# Substitutions in an antibody Fv against a bacterial cysteine-rich CPCC domain-containing protein

Target sequence: MHHRKQAAGMTSDPQDSPLPCPCCDRKTLGERGGYEICAVCGWEDDGQDDDNADEVLGGPNGALSLTQARVNYRQFGASARERVTRVRPPRPDEL

Starting Fv: VH: QVQLVQSGAEVKKPGASVKVSCKASGYNIEDYALNWMRQAPGQGLEWMGWIKAVMDDIKYADKFQGRVTFTLDTSISTAYMELSRLRSDDTAVYYCARETKKGASFDYWGQGTLVTVSS VL: DVVMTQSPLSLPVTLGQPASISCRSSQSLLDSYGDNYLHWYLQKPGQSPQLLIYKASDRFSGVPDRFSGSGSGTDFTLKISRVEAEDVGVYYCMQSRRLPFTFGQGTKLEIK

The two are predicted to dock like this:
Amino acid sequence: MHHRKQAAGMTSDPQDSPLPCPCCDRKTLGERGGYEICAVCGWEDDGQDDDNADEVLGGPNGALSLTQARVNYRQFGASARERVTRVRPPRPDEL
Amino acid sequence: QVQLVQSGAEVKKPGASVKVSCKASGYNIEDYALNWMRQAPGQGLEWMGWIKAVMDDIKYADKFQGRVTFTLDTSISTAYMELSRLRSDDTAVYYCARETKKGASFDYWGQGTLVTVSS
Amino acid sequence: DVVMTQSPLSLPVTLGQPASISCRSSQSLLDSYGDNYLHWYLQKPGQSPQLLIYKASDRFSGVPDRFSGSGSGTDFTLKISRVEAEDVGVYYCMQSRRLPFTFGQGTKLEIK
Repeated sequence: MHHRKQAAGMTSDPQDSPLPCPCCDRKTLGERGGYEICAVCGWEDDGQDDDNADEVLGGPNGALSLTQARVNYRQFGASARERVTRVRPPRPDEL
Repeated sequence: QVQLVQSGAEVKKPGASVKVSCKASGYNIEDYALNWMRQAPGQGLEWMGWIKAVMDDIKYADKFQGRVTFTLDTSISTAYMELSRLRSDDTAVYYCARETKKGASFDYWGQGTLVTVSS
Repeated sequence: DVVMTQSPLSLPVTLGQPASISCRSSQSLLDSYGDNYLHWYLQKPGQSPQLLIYKASDRFSGVPDRFSGSGSGTDFTLKISRVEAEDVGVYYCMQSRRLPFTFGQGTKLEIK
């Protein structure tokens, strides 16, 4: 999978497509690293991706690494158990 | 366009509580996090936390945990910050600000609400 | 907490001359994509803060091009190429890489 990072300013166009969430791969994020919460999985986007997925940054996701969040999503449909009742299925345009 | 209008100045005694409102217009308050900051007289800015409608996600800076409560009434596009057990060093201007999706910068700020705590 | 340190804290400048403000963070603000989670605000006298620069170097809408930001990782600079009277106020850097979000102490720019 090619990296999602784009040059500064290229993704600011109002017509740009949403970016994939690094946890669930659904196109739910306006840009990466803005602490936006993915509505499908509940991951708060702290800018982590494959390069540092195993790290625990200690930010809005607490003790949760992206690696563990990805496992959690596959197992029970959310990045963390406390978010299971709050997430929603992806919309067709998010797939 | 985007505007955040806060409630007026408050004078309180130590031990009381204050509730500051922040009414948003020009955008859907559910689409952006709202952050609260304060600024004591002659001092710098201090982040107090955020509230996001998505997932009812609320974060408080540790310094305020247990004394501050953020709430959101989306039906009237208004956020609230309540600070309890006030002390004189809570005297400050309190701001709400909209968090952008550009690195969590704050693009629009309320006008500020002066809260004065004195005996 | 990430400590943000500004210098100088007081910056008297002759009208029309350049100004430069330093901001240093105790931890790197750089993410895996090369974005720096460092923002600059100006608080003019008697006003609320206003966004000038986001992500270290991107000017917010309506900000004059005499304002520029640079730097990466832990060292950042805000430059004003030619100071105007309307630039008077206190400049704050803020990091949003880690919670809690933290501000520098502020740099008060004055016309001397």

The site on the CPCC protein combined a hydrophobic patch (Y35, I37, P60) with acidic residues (E31, E36, E44), a polar loop (D46 to N52) and the helical arginines R83 and R86. All structures and binding effects were evaluated by computation rather than measured.

Binder residues carry the prefix H: (heavy) or L: (light), and target residues have none. Numbering is sequential along each chain. Each mutant was compared with its parent, the best design at that point.

## H:D57->K

Incorporating H:D57->K was predicted to reduce affinity. In CDR-H2, H:D57 lay against I37 and formed a salt bridge with R83, although it was also near the acidic E44. The mutant could not be placed reliably on the target. Lysine might have suited E44, but it probably replaced attraction to R83 with repulsion.

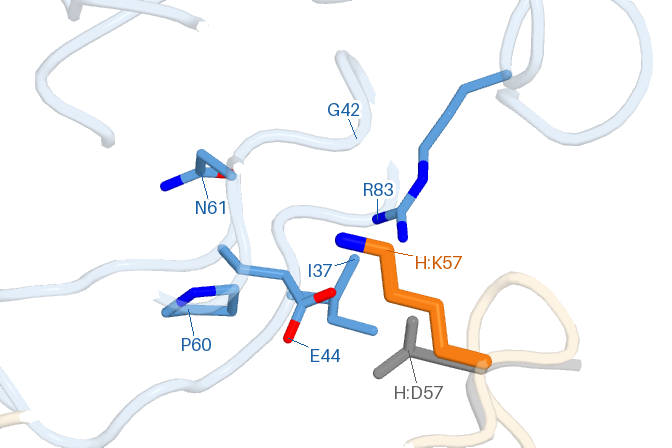
H:D57->K laid onto the parent's pose, with the old side chain gray, the new one orange and target residues, including I37, E44 and R83, blue. The close-ups each come from a single predicted structure, whose polar contacts are dashed; the description keeps to bonds found in a majority of the models.

## H:A104->G

The H:A104->G mutant was predicted to bind less well. This CDR-H3 alanine only grazed G34 and Y35, and the glycine mutant gave no dependable binding geometry. Removing the methyl group may have cost a little packing or made the loop more flexible.

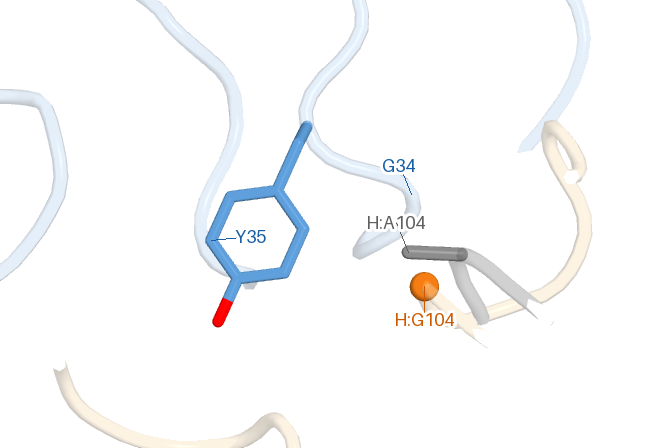
H:A104->G beside target G34 and Y35.

## L:D58->F

With L:D58->F, the modelled hold on the target loosened. L:D58, in CDR-L2, had no persistent contact with the target, and the placement of the mutant was uncertain. The contacts did not explain this result.

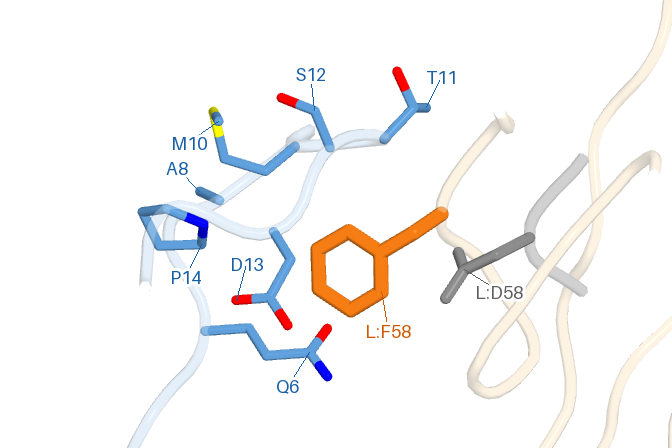
L:D58->F with target residues including Q6, M10, D13 and P14.

## L:S32->D

Introducing L:S32->D lowered the computed affinity. The CDR-L1 serine hydrogen-bonded to N52, whereas the aspartate's contacts could not be assigned. A larger, charged side chain may have fitted poorly against a loop that already carried D49 and D51.

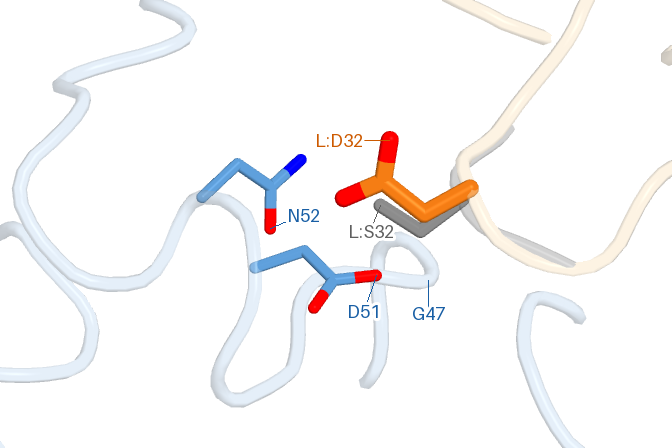
L:S32->D laid onto the parent's pose, near target G47, D51 and N52.

## H:M55->F

For the H:M55->F mutant, predicted binding was weaker. H:M55, in CDR-H2, nestled among I37, A39, R86 and V87. No reliable complex emerged with phenylalanine, whose rigid ring probably could not follow this surface as the flexible methionine did.

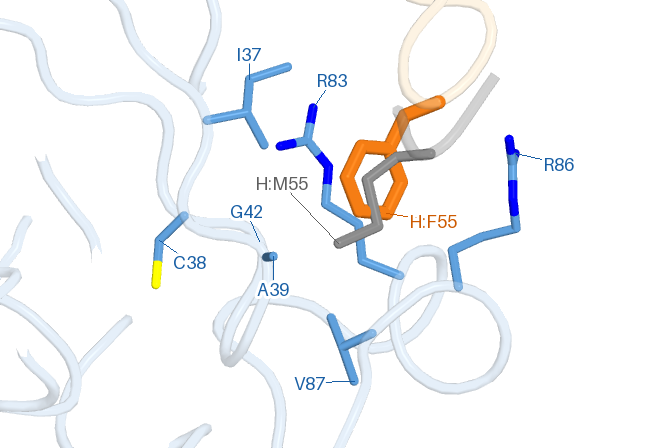
H:M55->F among target I37, A39, R83, R86 and V87.

## H:D57->Q

With H:D57->Q, the binder's grip was predicted to slacken, and the mutant's orientation on the target was unresolved. A neutral amide would relieve the repulsion from E44 but give up the salt bridge to R83. As with lysine, the result suggested that the bridge mattered more.

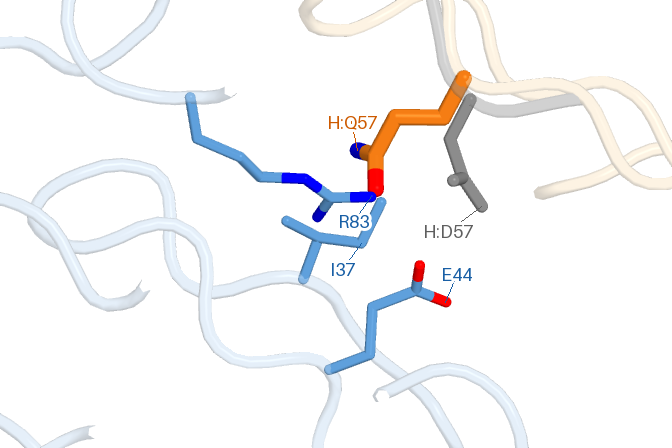
H:D57->Q laid onto the parent's pose, near target I37, E44 and R83.

## L:Y37->V

Incorporating L:Y37->V was predicted to boost affinity greatly, and this mutant became the parent. The CDR-L1 tyrosine had rested on G33 and hydrogen-bonded to its backbone, while valine made no lasting target contact.

The gains appeared elsewhere: L:S32 formed hydrogen bonds with the G47 backbone, and H:K101 packed against E31. Removing the bulky ring may have let CDR-L1 settle closer to the target's polar loop, outweighing the direct contacts that were lost.

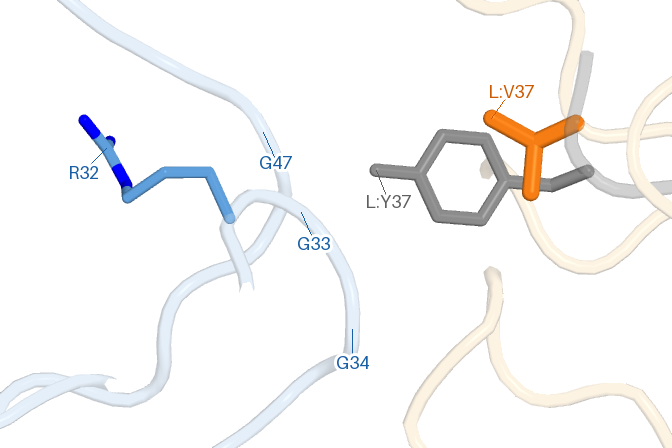
L:Y37->V with target R32, G33, G34 and G47.

## H:D56->W

The H:D56->W mutant was predicted to bind far less well than its new parent. In CDR-H2, the aspartate's salt bridge with R86 gave way to tryptophan packing against the same residue.

Farther off, E31 lost its packing with H:K101 and its salt bridge with H:K102, and it now lay near the like-charged L:D35. The bond between the L:S32 and G47 backbones also disappeared. Exchanging a charge pair for bulk appeared to disturb the seating of the whole Fv.

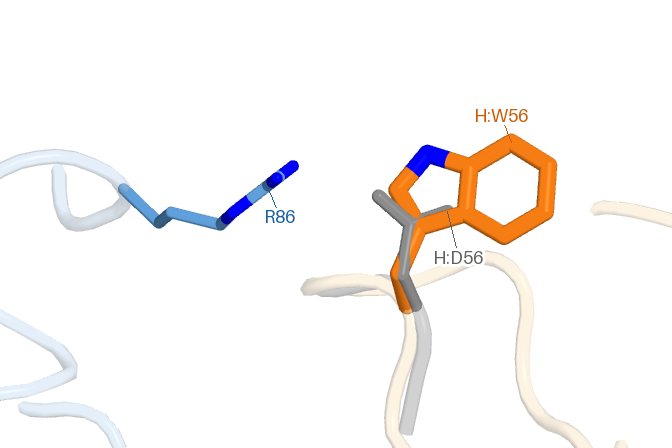
H:D56->W beside target R86.

## H:D57->G

With H:D57->G, the computed hold loosened sharply, and no trustworthy bound arrangement was found. Glycine has no side chain to lean on I37 or pair with R83, and it may also have made CDR-H2 more mobile. Lysine, glutamine and glycine all removed the carboxylate, the likeliest common cause of their decline.

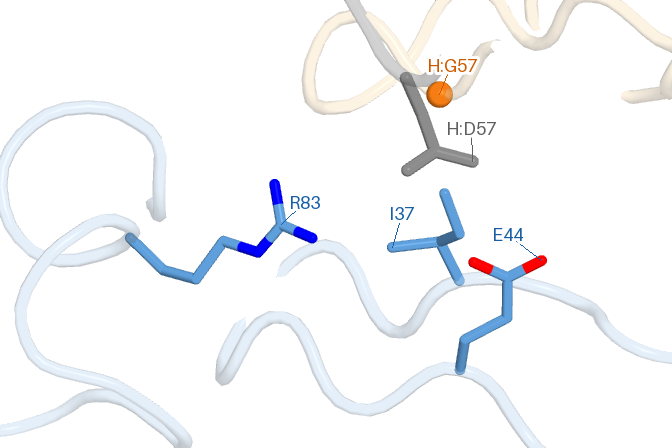
H:D57->G with target I37, E44 and R83.

## L:S32->T

Introducing L:S32->T was predicted to reduce affinity substantially. In the parent, the serine fitted against Q48 and D49 and hydrogen-bonded to D51, N52 and the backbones of G47 and D49. The mutant's contacts were uncertain. Threonine keeps the hydroxyl, so its extra methyl group probably crowded a position with little room for anything larger than serine.

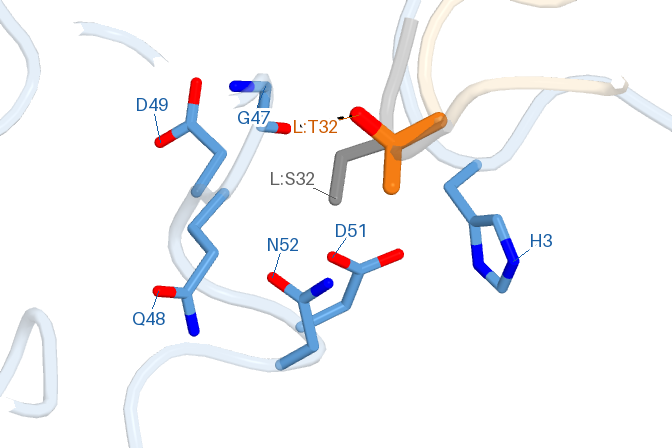
L:S32->T with target G47, Q48, D49, D51 and N52.

## H:F106->L

The H:F106->L mutant was predicted to bind better, and the substitution was carried forward with L:Y37->V. Neither phenylalanine nor leucine at this CDR-H3 position touched the target consistently. Elsewhere, H:K101 regained a salt bridge with E36 seen in the starting design, while L:Y33 lost a hydrogen bond to D49. The benefit was presumably indirect, perhaps through altered packing beneath CDR-H3.

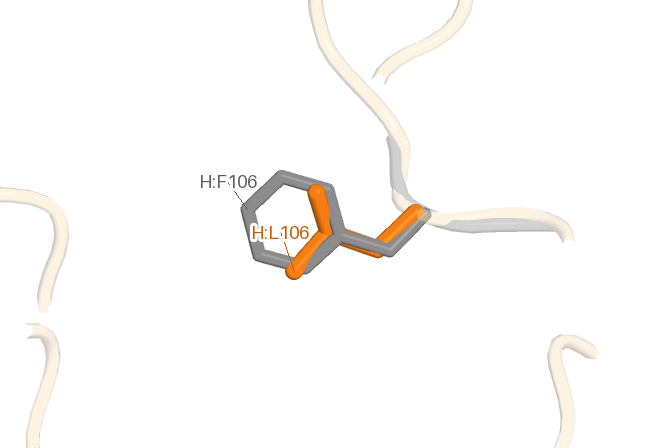
H:F106->L, with no target residue near enough to be drawn.

## H:M55->I

With H:M55->I, the predicted grip became much looser. In the parent, methionine reached across I37, G42, R83, R86 and V87, and its backbone hydrogen-bonded to R86. The mutant could not be positioned with confidence. Isoleucine is shorter and branches near the backbone, so hydrophobicity alone seemed insufficient here.

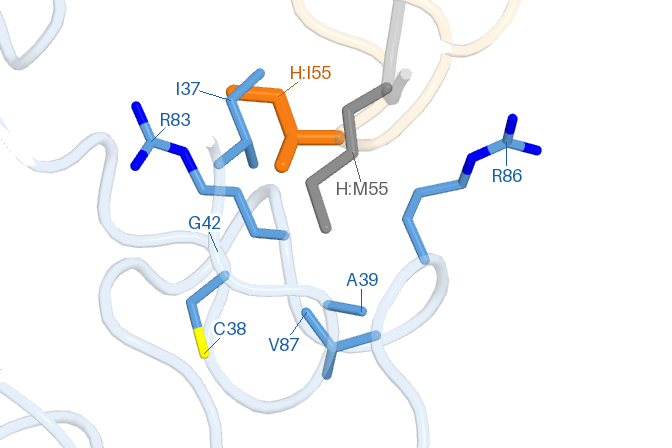
H:M55->I among target I37, G42, R83, R86 and V87.

## H:M55->N

Incorporating H:M55->N caused a large fall in computed affinity and left the binding mode undefined. Asparagine is short and polar, and it probably could not reproduce the nonpolar contact that methionine made from I37 across to V87.

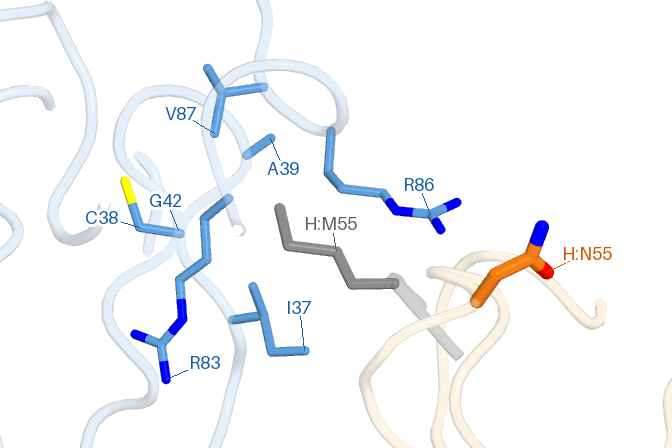
H:M55->N with target I37, A39, R86 and V87.

## L:Y33->R

For the L:Y33->R mutant, predicted binding was far weaker. The CDR-L1 tyrosine lay against R32, G33, G47 and D49 and hydrogen-bonded to D45 and the Q48 backbone. Arginine yielded no dependable complex. Although the nearby aspartates could attract a positive charge, loss of the ring's packing and repulsion from R32 may have prevailed.

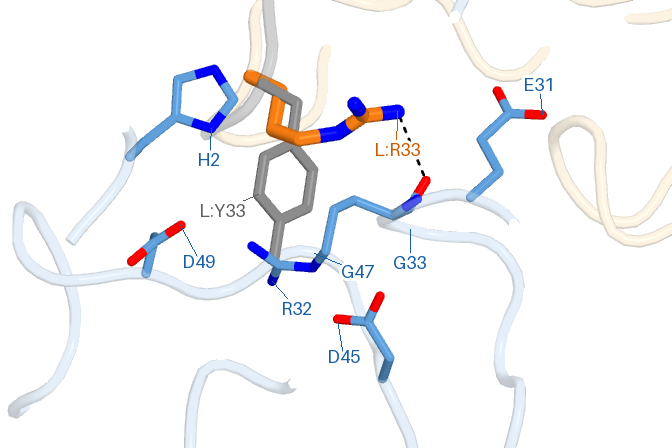
L:Y33->R with target R32, G33, D45, G47 and D49.

## H:E99->Q

With H:E99->Q, the modelled hold tightened, and the substitution was added to the parent. Both side chains at this CDR-H3 position only brushed G34 and Y35, but L:Y33 recovered its hydrogen bond to D49. The local contacts offered no explanation. One possibility is that a neutral amide was easier to accommodate than a carboxylate facing a largely acidic site.

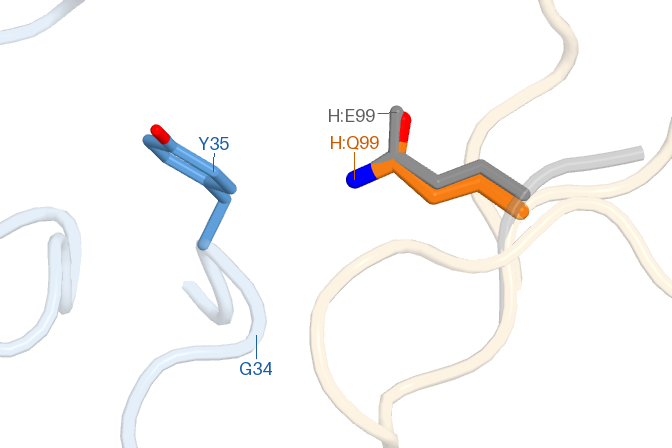
H:E99->Q beside target G34 and Y35.

## H:M55->E

Introducing H:M55->E was predicted to lower affinity. Glutamate kept the packing against I37 and R86 and the backbone hydrogen bond to R86, and it formed a salt bridge with R83. However, it lost methionine's contacts with A39, G42 and V87.

The Fv also shifted: H:D57 lost its own bridge to R83, and H:K52 and H:V54 came away from I37. The new charge pair thus seemed to displace an existing one, at the expense of packing.

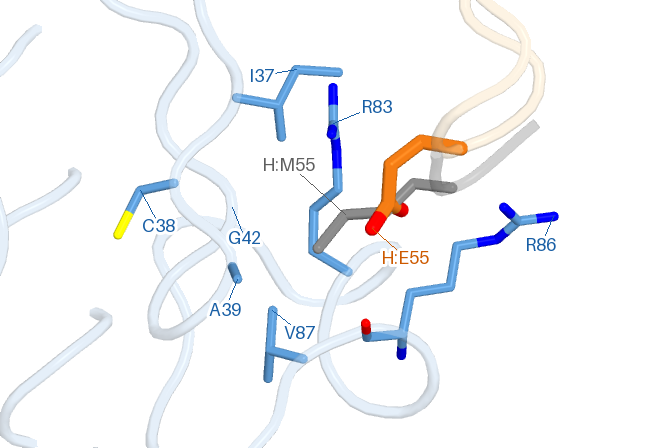
H:M55->E among target I37, A39, G42, R83, R86 and V87.

## L:Y37->V/H:F106->L/H:E99->Q

The best design overall carried L:Y37->V/H:F106->L/H:E99->Q. It was predicted to bind far better than the starting Fv, and its interface was modelled with confidence.

Final Fv: VH: QVQLVQSGAEVKKPGASVKVSCKASGYNIEDYALNWMRQAPGQGLEWMGWIKAVMDDIKYADKFQGRVTFTLDTSISTAYMELSRLRSDDTAVYYCARQTKKGASLDYWGQGTLVTVSS VL: DVVMTQSPLSLPVTLGQPASISCRSSQSLLDSYGDNVLHWYLQKPGQSPQLLIYKASDRFSGVPDRFSGSGSGTDFTLKISRVEAEDVGVYYCMQSRRLPFTFGQGTKLEIK

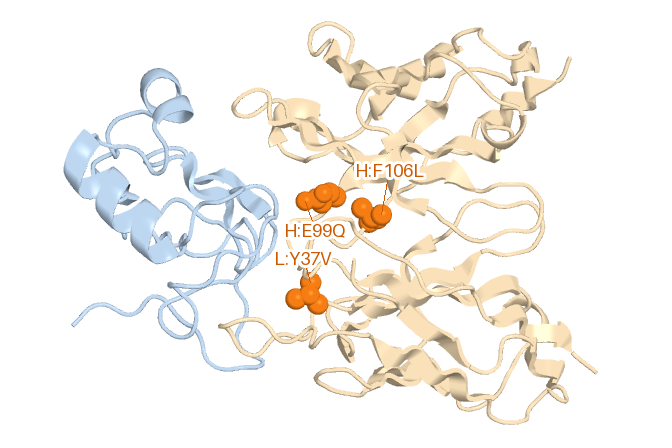
The whole final complex, with the target pale blue, the binder pale orange and side chains that differ from the start as orange spheres.

## What the predictions favored

In CDR-H2, the predictions favored a long, flexible, nonpolar side chain at H:55, where methionine spanned I37 and the helix bearing R83 and R86. Aspartates at H:56 and H:57 paired with R86 and R83, respectively. In CDR-L1, the target's polar loop was best matched by a small hydroxyl side chain at L:32 and tyrosine at L:33.

Around Y35 and P60, the final interface drew on H:W50, H:A104, L:L99 and L:F101, while H:K101 and H:K102 paired with E36 and E31. Of these binder positions, only H:104 was varied, and alanine was preferred to glycine.

The predicted gains came from smaller side chains at L:37 and H:106 and a neutral one at H:99, all of which had little or no direct target contact. The predictions argued against aromatic, branched or polar replacements at H:55, loss of either CDR-H2 aspartate that paired with an arginine, added bulk at L:32, arginine at L:33 and phenylalanine at L:58.